A glutamate on a helix of the Pseudomonadota enamine/imine deaminase lies where both chains of an antibody Fv meet this target. In the starting design, it pairs with a heavy-chain arginine, rests against a heavy-chain phenylalanine and accepts a hydrogen bond from a light-chain tyrosine. All complexes described here are modeled, and the binding outcomes drawn from them are predictions rather than measurements.

Target sequence: MTAKIRITSPHVAEAAPGLWSNCLQVGDSLYLSGLTSRANDGNTIDGADEYEQSRVIFTKIKHLVEAAGGHIDDVVTLTVFVTRMSGNQGVWRARREFFSGDFPACALVEVTSLAKPEILVEIQGQARLGASSAKPR

Starting Fv: VH: EVQLVQSGAEVKKPGASVKVSCKASGYIFTVYAMSWVRQAPGQRLEWMGYIDLENGKTKYNEKFTGRVTITRDTSASTAYMELSSLRSEDTAVYYCARSFINEKTKVPTPFSYWGQGTLVTVSS VL: DIQMTQSPSSLSASVGDRVTITCRASQDIGDYLNWYQQKPGKAPKLLLYYTDTLYSGVPSRFSGSGSGTDYTLTISSLQPEDFATYFCQQSYSLPLTFGGGTKVEIK

Here is the predicted structure of the unmutated complex.
Amino acid sequence: MTAKIRITSPHVAEAAPGLWSNCLQVGDSLYLSGLTSRANDGNTIDGADEYEQSRVIFTKIKHLVEAAGGHIDDVVTLTVFVTRMSGNQGVWRARREFFSGDFPACALVEVTSLAKPEILVEIQGQARLGASSAKPR
Amino acid sequence: EVQLVQSGAEVKKPGASVKVSCKASGYIFTVYAMSWVRQAPGQRLEWMGYIDLENGKTKYNEKFTGRVTITRDTSASTAYMELSSLRSEDTAVYYCARSFINEKTKVPTPFSYWGQGTLVTVSS
Amino acid sequence: DIQMTQSPSSLSASVGDRVTITCRASQDIGDYLNWYQQKPGKAPKLLLYYTDTLYSGVPSRFSGSGSGTDYTLTISSLQPEDFATYFCQQSYSLPLTFGGGTKVEIK
Repeated sequence: MTAKIRITSPHVAEAAPGLWSNCLQVGDSLYLSGLTSRANDGNTIDGADEYEQSRVIFTKIKHLVEAAGGHIDDVVTLTVFVTRMSGNQGVWRARREFFSGDFPACALVEVTSLAKPEILVEIQGQARLGASSAKPR
Repeated sequence: EVQLVQSGAEVKKPGASVKVSCKASGYIFTVYAMSWVRQAPGQRLEWMGYIDLENGKTKYNEKFTGRVTITRDTSASTAYMELSSLRSEDTAVYYCARSFINEKTKVPTPFSYWGQGTLVTVSS
Repeated sequence: DIQMTQSPSSLSASVGDRVTITCRASQDIGDYLNWYQQKPGKAPKLLLYYTDTLYSGVPSRFSGSGSGTDYTLTISSLQPEDFATYFCQQSYSLPLTFGGGTKVEIK
């Protein structure tokens, strides 16, 4: 029904042309790519553990949702990929620092590897603009 | 590699100002905060304030309000701390320290990486 | 301001000993307690954060525990490179405050 709109933020580096979009908007729905703590140089993975990498990732999610006119609490689902299950508490601590009220629906799963060995965490999600009562438009 | 490299030692007279720099590399500069922490000889560490490196907003320890100014240059990945109206009790090693800011409380924690320290000596 | 009291102020121990350092806050700090190691002439180094989370690259002989106002750093088997001063730091509220430190000397 509505057009697919690419959402970008000056605070979040985009992939090279022709690869993927970090965030797409269709109507009131935002679709977030699996994000990592990859730095703006396209090469360095920021954060020494799952907590630190997740803090960077949630900061990216916040910027992308805000660029679409939403609020971080408009995120309704998260899928978290970790390379070690023992790192899950760090991810949950980072999540707790960003969300209020009813937290997003969430799955956390252990995978064999992510795109680089330094990547401990990748997070994919969806938001619905207007899901939180406090958002500006 | 995360690195925080500070400017060199300074010798100042009472009443002068000092500006210490902290150049960061190896991470996404604007995701974090930079705190400044000092340590007088034989004394405990003392937090002076922080700057949110994304938006430039600062919070200071009230002990230093009016004398400390923390700034950043995002294009140079560098934070600065300026302390004015120096007194002999300001003689200390000054550190920059990287942290996140807790999004709810606005408290910077933990200090995961520290600069090497800058000795500032204030003597008449 | 939240006062942080460390004990002991210094201790001597042998290589292989179990060392315990305590830190007391003047109010409940909700597990927002970090530990740092500082060697003479060097910057502090993060050991643990949020009471018991071991930072990357820190040996597993270091551990933390506690809640409310009372927190403990434990070194399970002291090594020669652990000769240093240890500081606790509350990160519950501003201004951030540090303990007075505990100097660990090897006999």

Residues are numbered sequentially along each chain, not by an antibody convention, and that glutamate is target E52. Each variant is compared with the parent sequence, the best design up to that point.

The first variant is heavy-chain N102K + light-chain Y49I. The asparagine, in CDR-H3, lies against target E97, while the framework tyrosine hydrogen-bonds to target D49 and contacts Y51. The pair is predicted to diminish binding. Lysine still touches E97 and isoleucine still touches Y51, but the bond to D49 is gone. That loss may outweigh the contacts gained by heavy-chain E54 and E103, though neither mutation is tested alone.

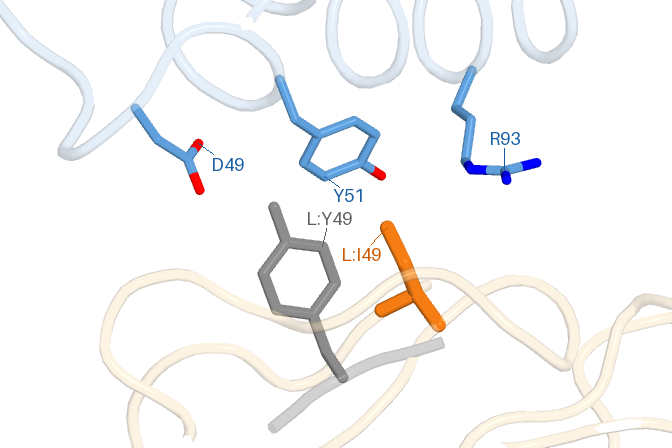
Light-chain Y49I beside target D49, Y51 and R93, with the old side chain in gray, the new one in orange and target residues in blue. Only one of the repeated predictions is pictured each time, with dashes for its possible hydrogen bonds; the text counts only contacts that most of the models share.

Heavy-chain Y32V replaces a CDR-H1 tyrosine that leans on target D46 and hydrogen-bonds to it. This variant is expected to be a weaker binder. Valine makes no lasting target contact, probably because it is short and has no polar group to offer the carboxylate. The salt bridge from heavy-chain R98 to target E52 also disappears.

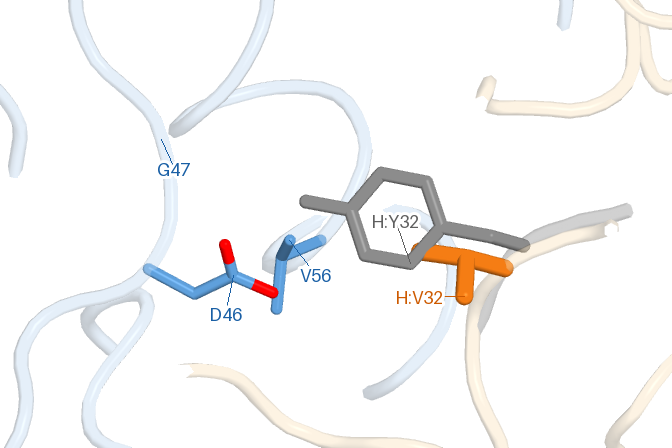
Heavy-chain Y32V with target D46, G47 and V56.

In CDR-L2, light-chain S56M changes a serine that sits against target A48. The mutation is predicted to diminish binding. Methionine keeps that contact, but heavy-chain I28 loses its packing against target D46, and heavy-chain R98 its bridge to target E52. The extra bulk may shift how the Fv sits.

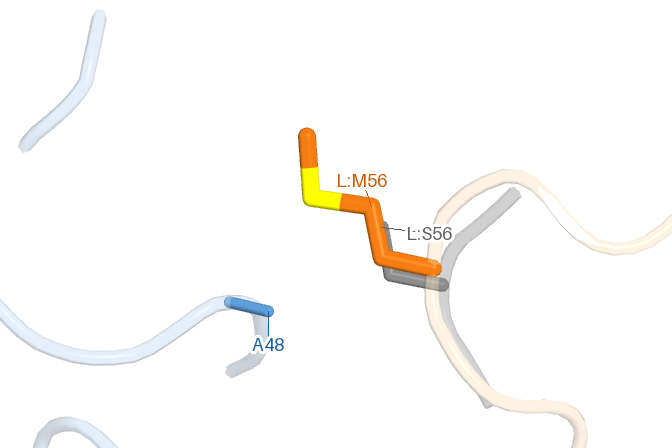
Light-chain S56M next to target A48.

Light-chain Y55F removes the hydroxyl from a CDR-L2 tyrosine that contacts target A48 and E52 and hydrogen-bonds to the latter. The result is expected to be a much weaker binder. The complex cannot be modeled reliably, so its contacts are unknown. Since only the hydroxyl differs, its bond to E52 is likely an important anchor.

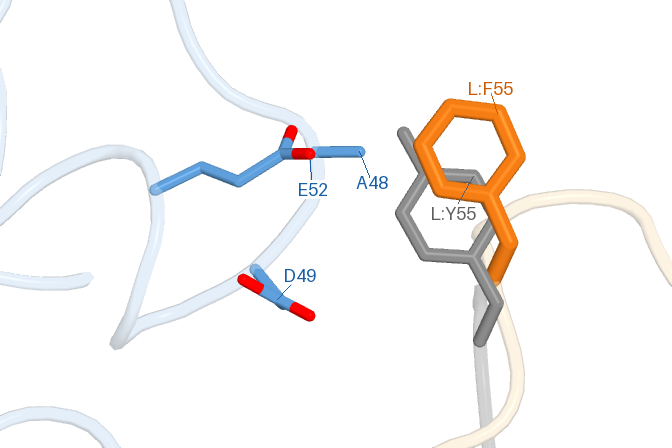
Light-chain Y55F with target A48, D49 and E52.

Heavy-chain N102S shortens the side chain that lies against target E97. This is predicted to diminish binding sharply, and no dependable binding arrangement emerges. Serine may be too short to maintain a contact that both asparagine and lysine can reach.

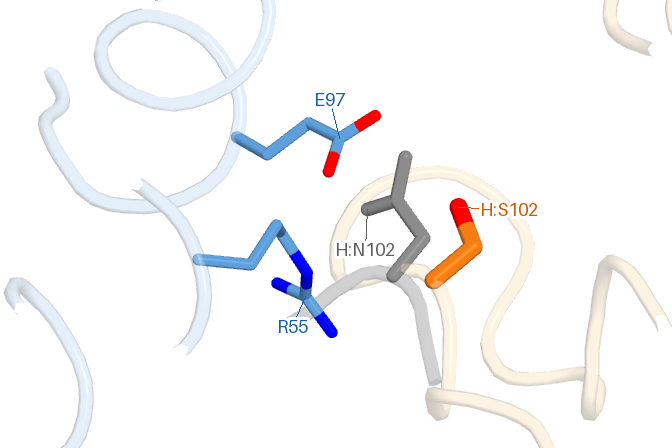
Heavy-chain N102S near target R55 and E97.

Heavy-chain Y32V + light-chain Y49F alters the tyrosines that hydrogen-bond to target D46 and D49, respectively. The variant is expected to be a weaker binder than the parent sequence. Valine again leaves D46, while phenylalanine stays against target Y51 but cannot bond to D49. Among other shifts, heavy-chain R98 loses target E52. The missing polar contacts are a plausible cause, but Y32V is unfavorable by itself, so the cost of Y49F is unclear.

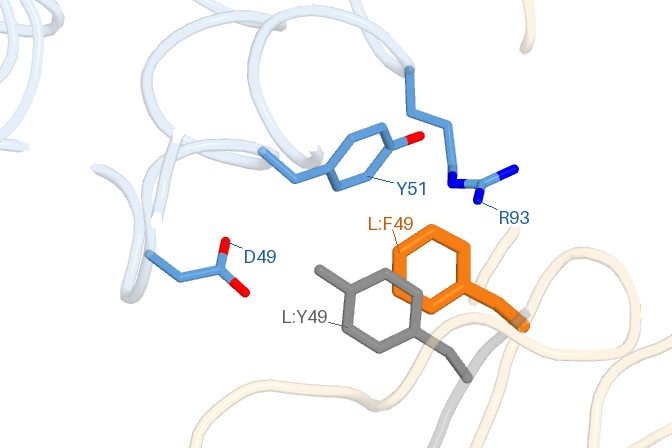
Light-chain Y49F with target D49, Y51 and R93.

Heavy-chain A33V+N102S changes a CDR-H1 alanine with no consistent target contact, along with the asparagine beside target E97. Together they are predicted to diminish binding greatly. The Fv cannot be placed with confidence, just as with N102S alone. That mutation could account for the result, and A33V does not rescue it.

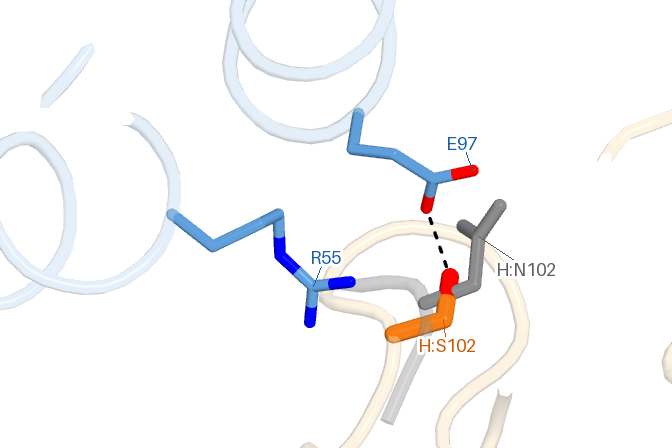
Heavy-chain N102S, from the A33V+N102S variant, with target R55 and E97.

Heavy-chain S112K puts a long, positive side chain in place of a CDR-H3 serine that only grazes target E52. A much weaker binder is expected, and the model offers no trustworthy contacts. Although lysine complements the glutamate in charge, it may crowd a spot already occupied by heavy-chain R98 and light-chain Y55.

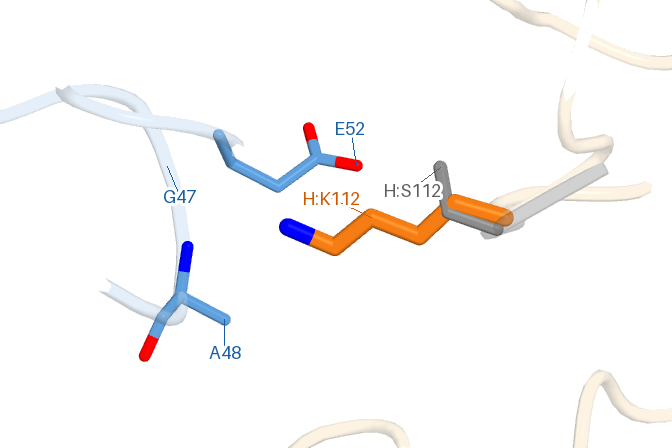
Heavy-chain S112K near target G47, A48 and E52.

Heavy-chain V31S exchanges a CDR-H1 valine that rests on target V56. The change is predicted to diminish binding. Serine holds no stable contact with the target, which suggests that this nonpolar patch of helix needs a nonpolar partner.

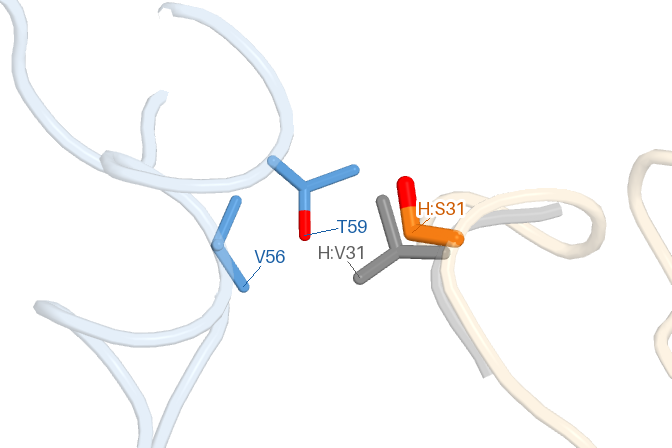
Heavy-chain V31S with target V56 and T59.

Heavy-chain Y32L + light-chain Y50M replaces the tyrosine bonded to target D46 and a CDR-L2 tyrosine lying against target R93. This variant is expected to be a far weaker binder, with a complex too uncertain to interpret. Leucine's side chain cannot hydrogen-bond to aspartate, and methionine lacks a flat ring to lay against arginine. Either or both could be responsible.

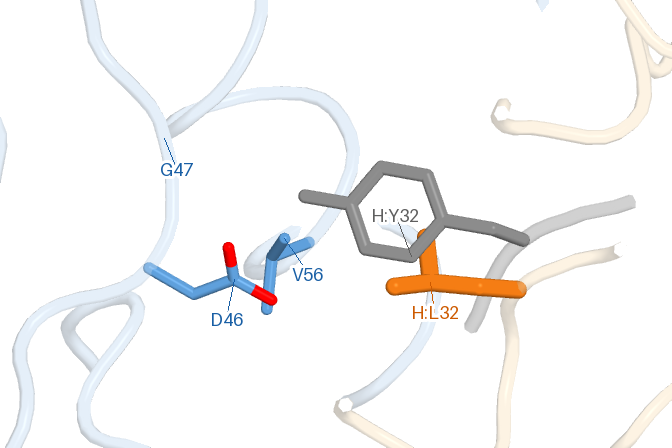
Heavy-chain Y32L with target D46, G47 and V56.

Heavy-chain P110F introduces an aromatic ring at a CDR-H3 proline that just brushes target Y51. The mutation is predicted to boost binding. Phenylalanine settles against target Y51 and E52, and the added burial apparently outweighs the loss of heavy-chain I28 packing against target D46 and of the light-chain T53 hydrogen bond to target R93. This variant becomes the parent sequence.

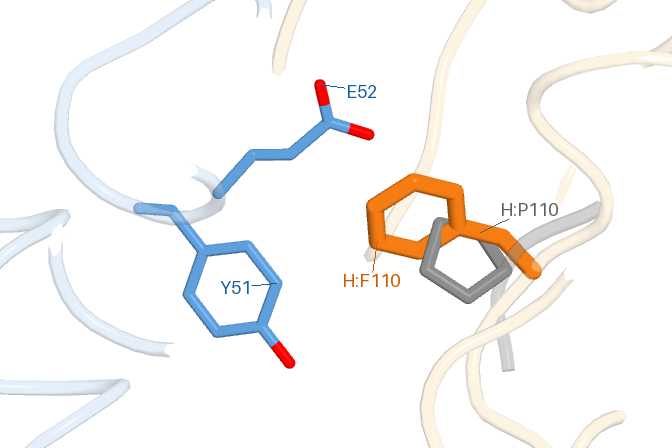
Heavy-chain P110F beside target Y51 and E52.

Heavy-chain Y32R+E103L changes the tyrosine at target D46 and a CDR-H3 glutamate that forms a salt bridge with target K62 and touches F98. The variant is expected to be a stronger binder. Arginine makes a salt bridge with D46, supplying a polar partner as valine and leucine at that position cannot. Heavy-chain L103 gives up K62 but stays against F98, whose ring plausibly suits a nonpolar neighbor. Their contributions cannot be separated, and both mutations join P110F in the parent sequence.

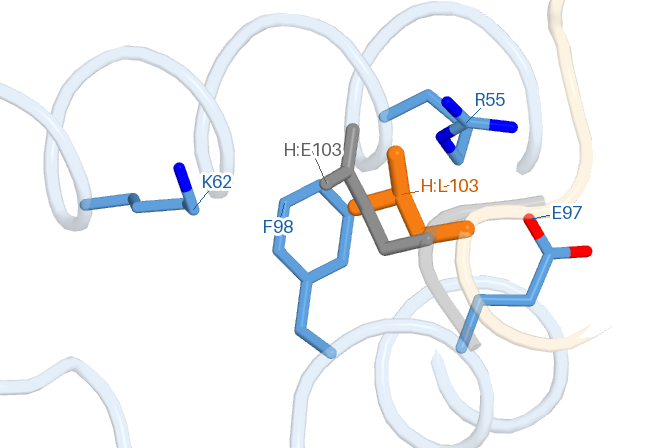
Heavy-chain E103L among target R55, K62, E97 and F98.

Heavy-chain F100Y adds a hydroxyl to the CDR-H3 ring that lies across target E52, R55 and V56. It is predicted to diminish binding substantially. Tyrosine retains E52 and R55 but loses V56. The site probably has little room for an added polar group, which would push the ring away from the valine.

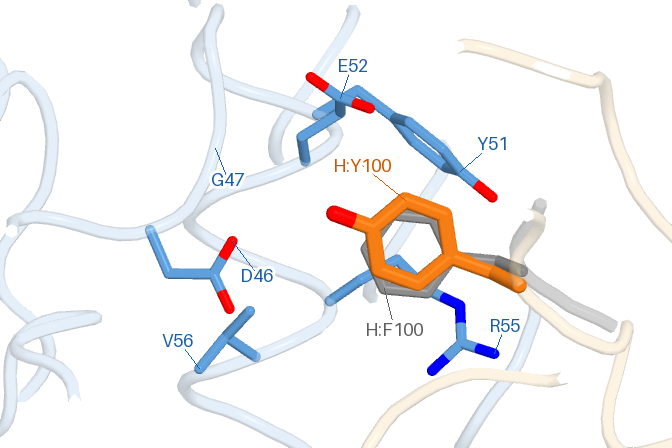
Heavy-chain F100Y with target D46, G47, Y51, E52, R55 and V56.

Heavy-chain K104I+F110P replaces a CDR-H3 lysine that hydrogen-bonds to the backbone of target R96 and F99, and returns the phenylalanine on target Y51 and E52 to proline. The combination is predicted to boost binding. Isoleucine lies against target R96 and E97, while the proline has no persistent contact. Heavy-chain N102 trades its packing on E97 for a hydrogen bond, and heavy-chain L103 now touches E97 and bonds to it through its own backbone. A closer fit of the loop around E97 may more than offset the lost ring, although K104I is never tested alone. Both mutations are carried into the parent sequence.

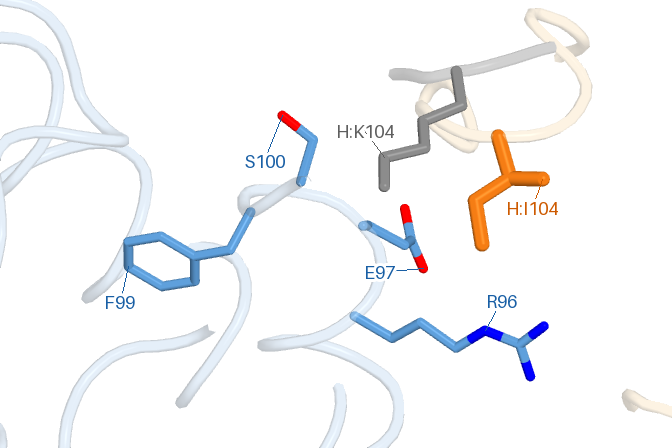
Heavy-chain K104I with target R96, E97, F99 and S100.

Light-chain Y55I+S56D changes the neighboring residues that contact target A48, including the tyrosine bonded to target E52. A far weaker binder is expected. Isoleucine only skims target D49, and aspartate forms a salt bridge with target R84. Heavy-chain S112 gains a hydrogen bond to E52, while heavy-chain V31 leaves target V56. Loss of the tyrosine is a likely cause given Y55F, but the aspartate may contribute.

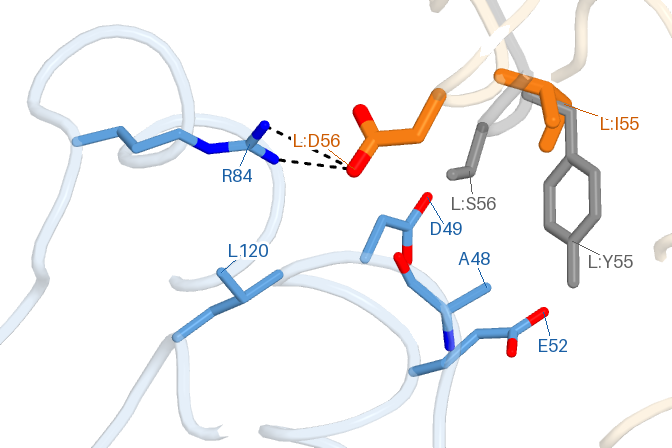
Light-chain Y55I+S56D with target A48, D49, E52, R84 and L120.

The best design overall is heavy-chain Y32R+E103L+K104I, with the original proline at heavy-chain position 110 and an unchanged light chain. Its interface is modeled with confidence, and it is expected to be a much stronger binder than the starting Fv.

Final Fv: VH: EVQLVQSGAEVKKPGASVKVSCKASGYIFTVRAMSWVRQAPGQRLEWMGYIDLENGKTKYNEKFTGRVTITRDTSASTAYMELSSLRSEDTAVYYCARSFINLITKVPTPFSYWGQGTLVTVSS VL: DIQMTQSPSSLSASVGDRVTITCRASQDIGDYLNWYQQKPGKAPKLLLYYTDTLYSGVPSRFSGSGSGTDYTLTISSLQPEDFATYFCQQSYSLPLTFGGGTKVEIK

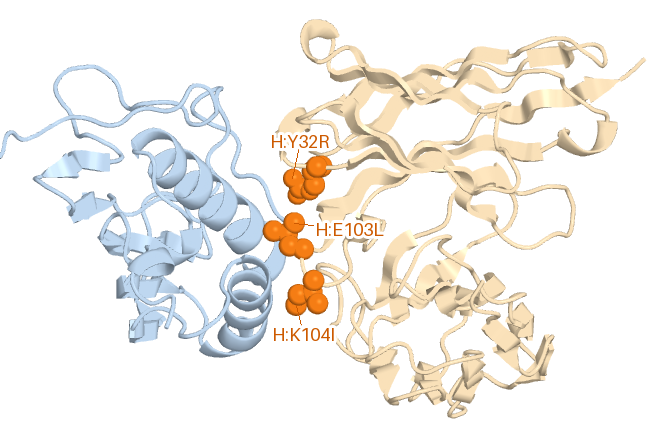
The whole final complex, with the target in pale blue, the binder in pale orange and the side chains of heavy-chain Y32R+E103L+K104I as orange spheres.

For this target, the predictions favor keeping the group around target E52 intact: the hydroxyl of light-chain Y55, the positive charge of heavy-chain R98 and the plain aromatic ring of heavy-chain F100. They favor a nonpolar side chain at heavy-chain position 31 for target V56, and a long hydrogen-bond donor at heavy-chain position 32 for target D46, with arginine in the best design. Along target R96, E97 and F98, the preferred combination is heavy-chain N102 followed by aliphatic residues at 103 and 104. A ring at heavy-chain position 110 helps in the starting background, but the best design does without it. Light-chain Y49 and Y50 appear worth keeping for target D49, Y51 and R93, though that evidence comes only from paired mutations. The predictions disfavor stripping polar partners from the target's acidic residues, shrinking heavy-chain position 31 or 102 to serine, adding a hydroxyl at heavy-chain position 100, and placing long side chains at heavy-chain position 112 or light-chain position 56.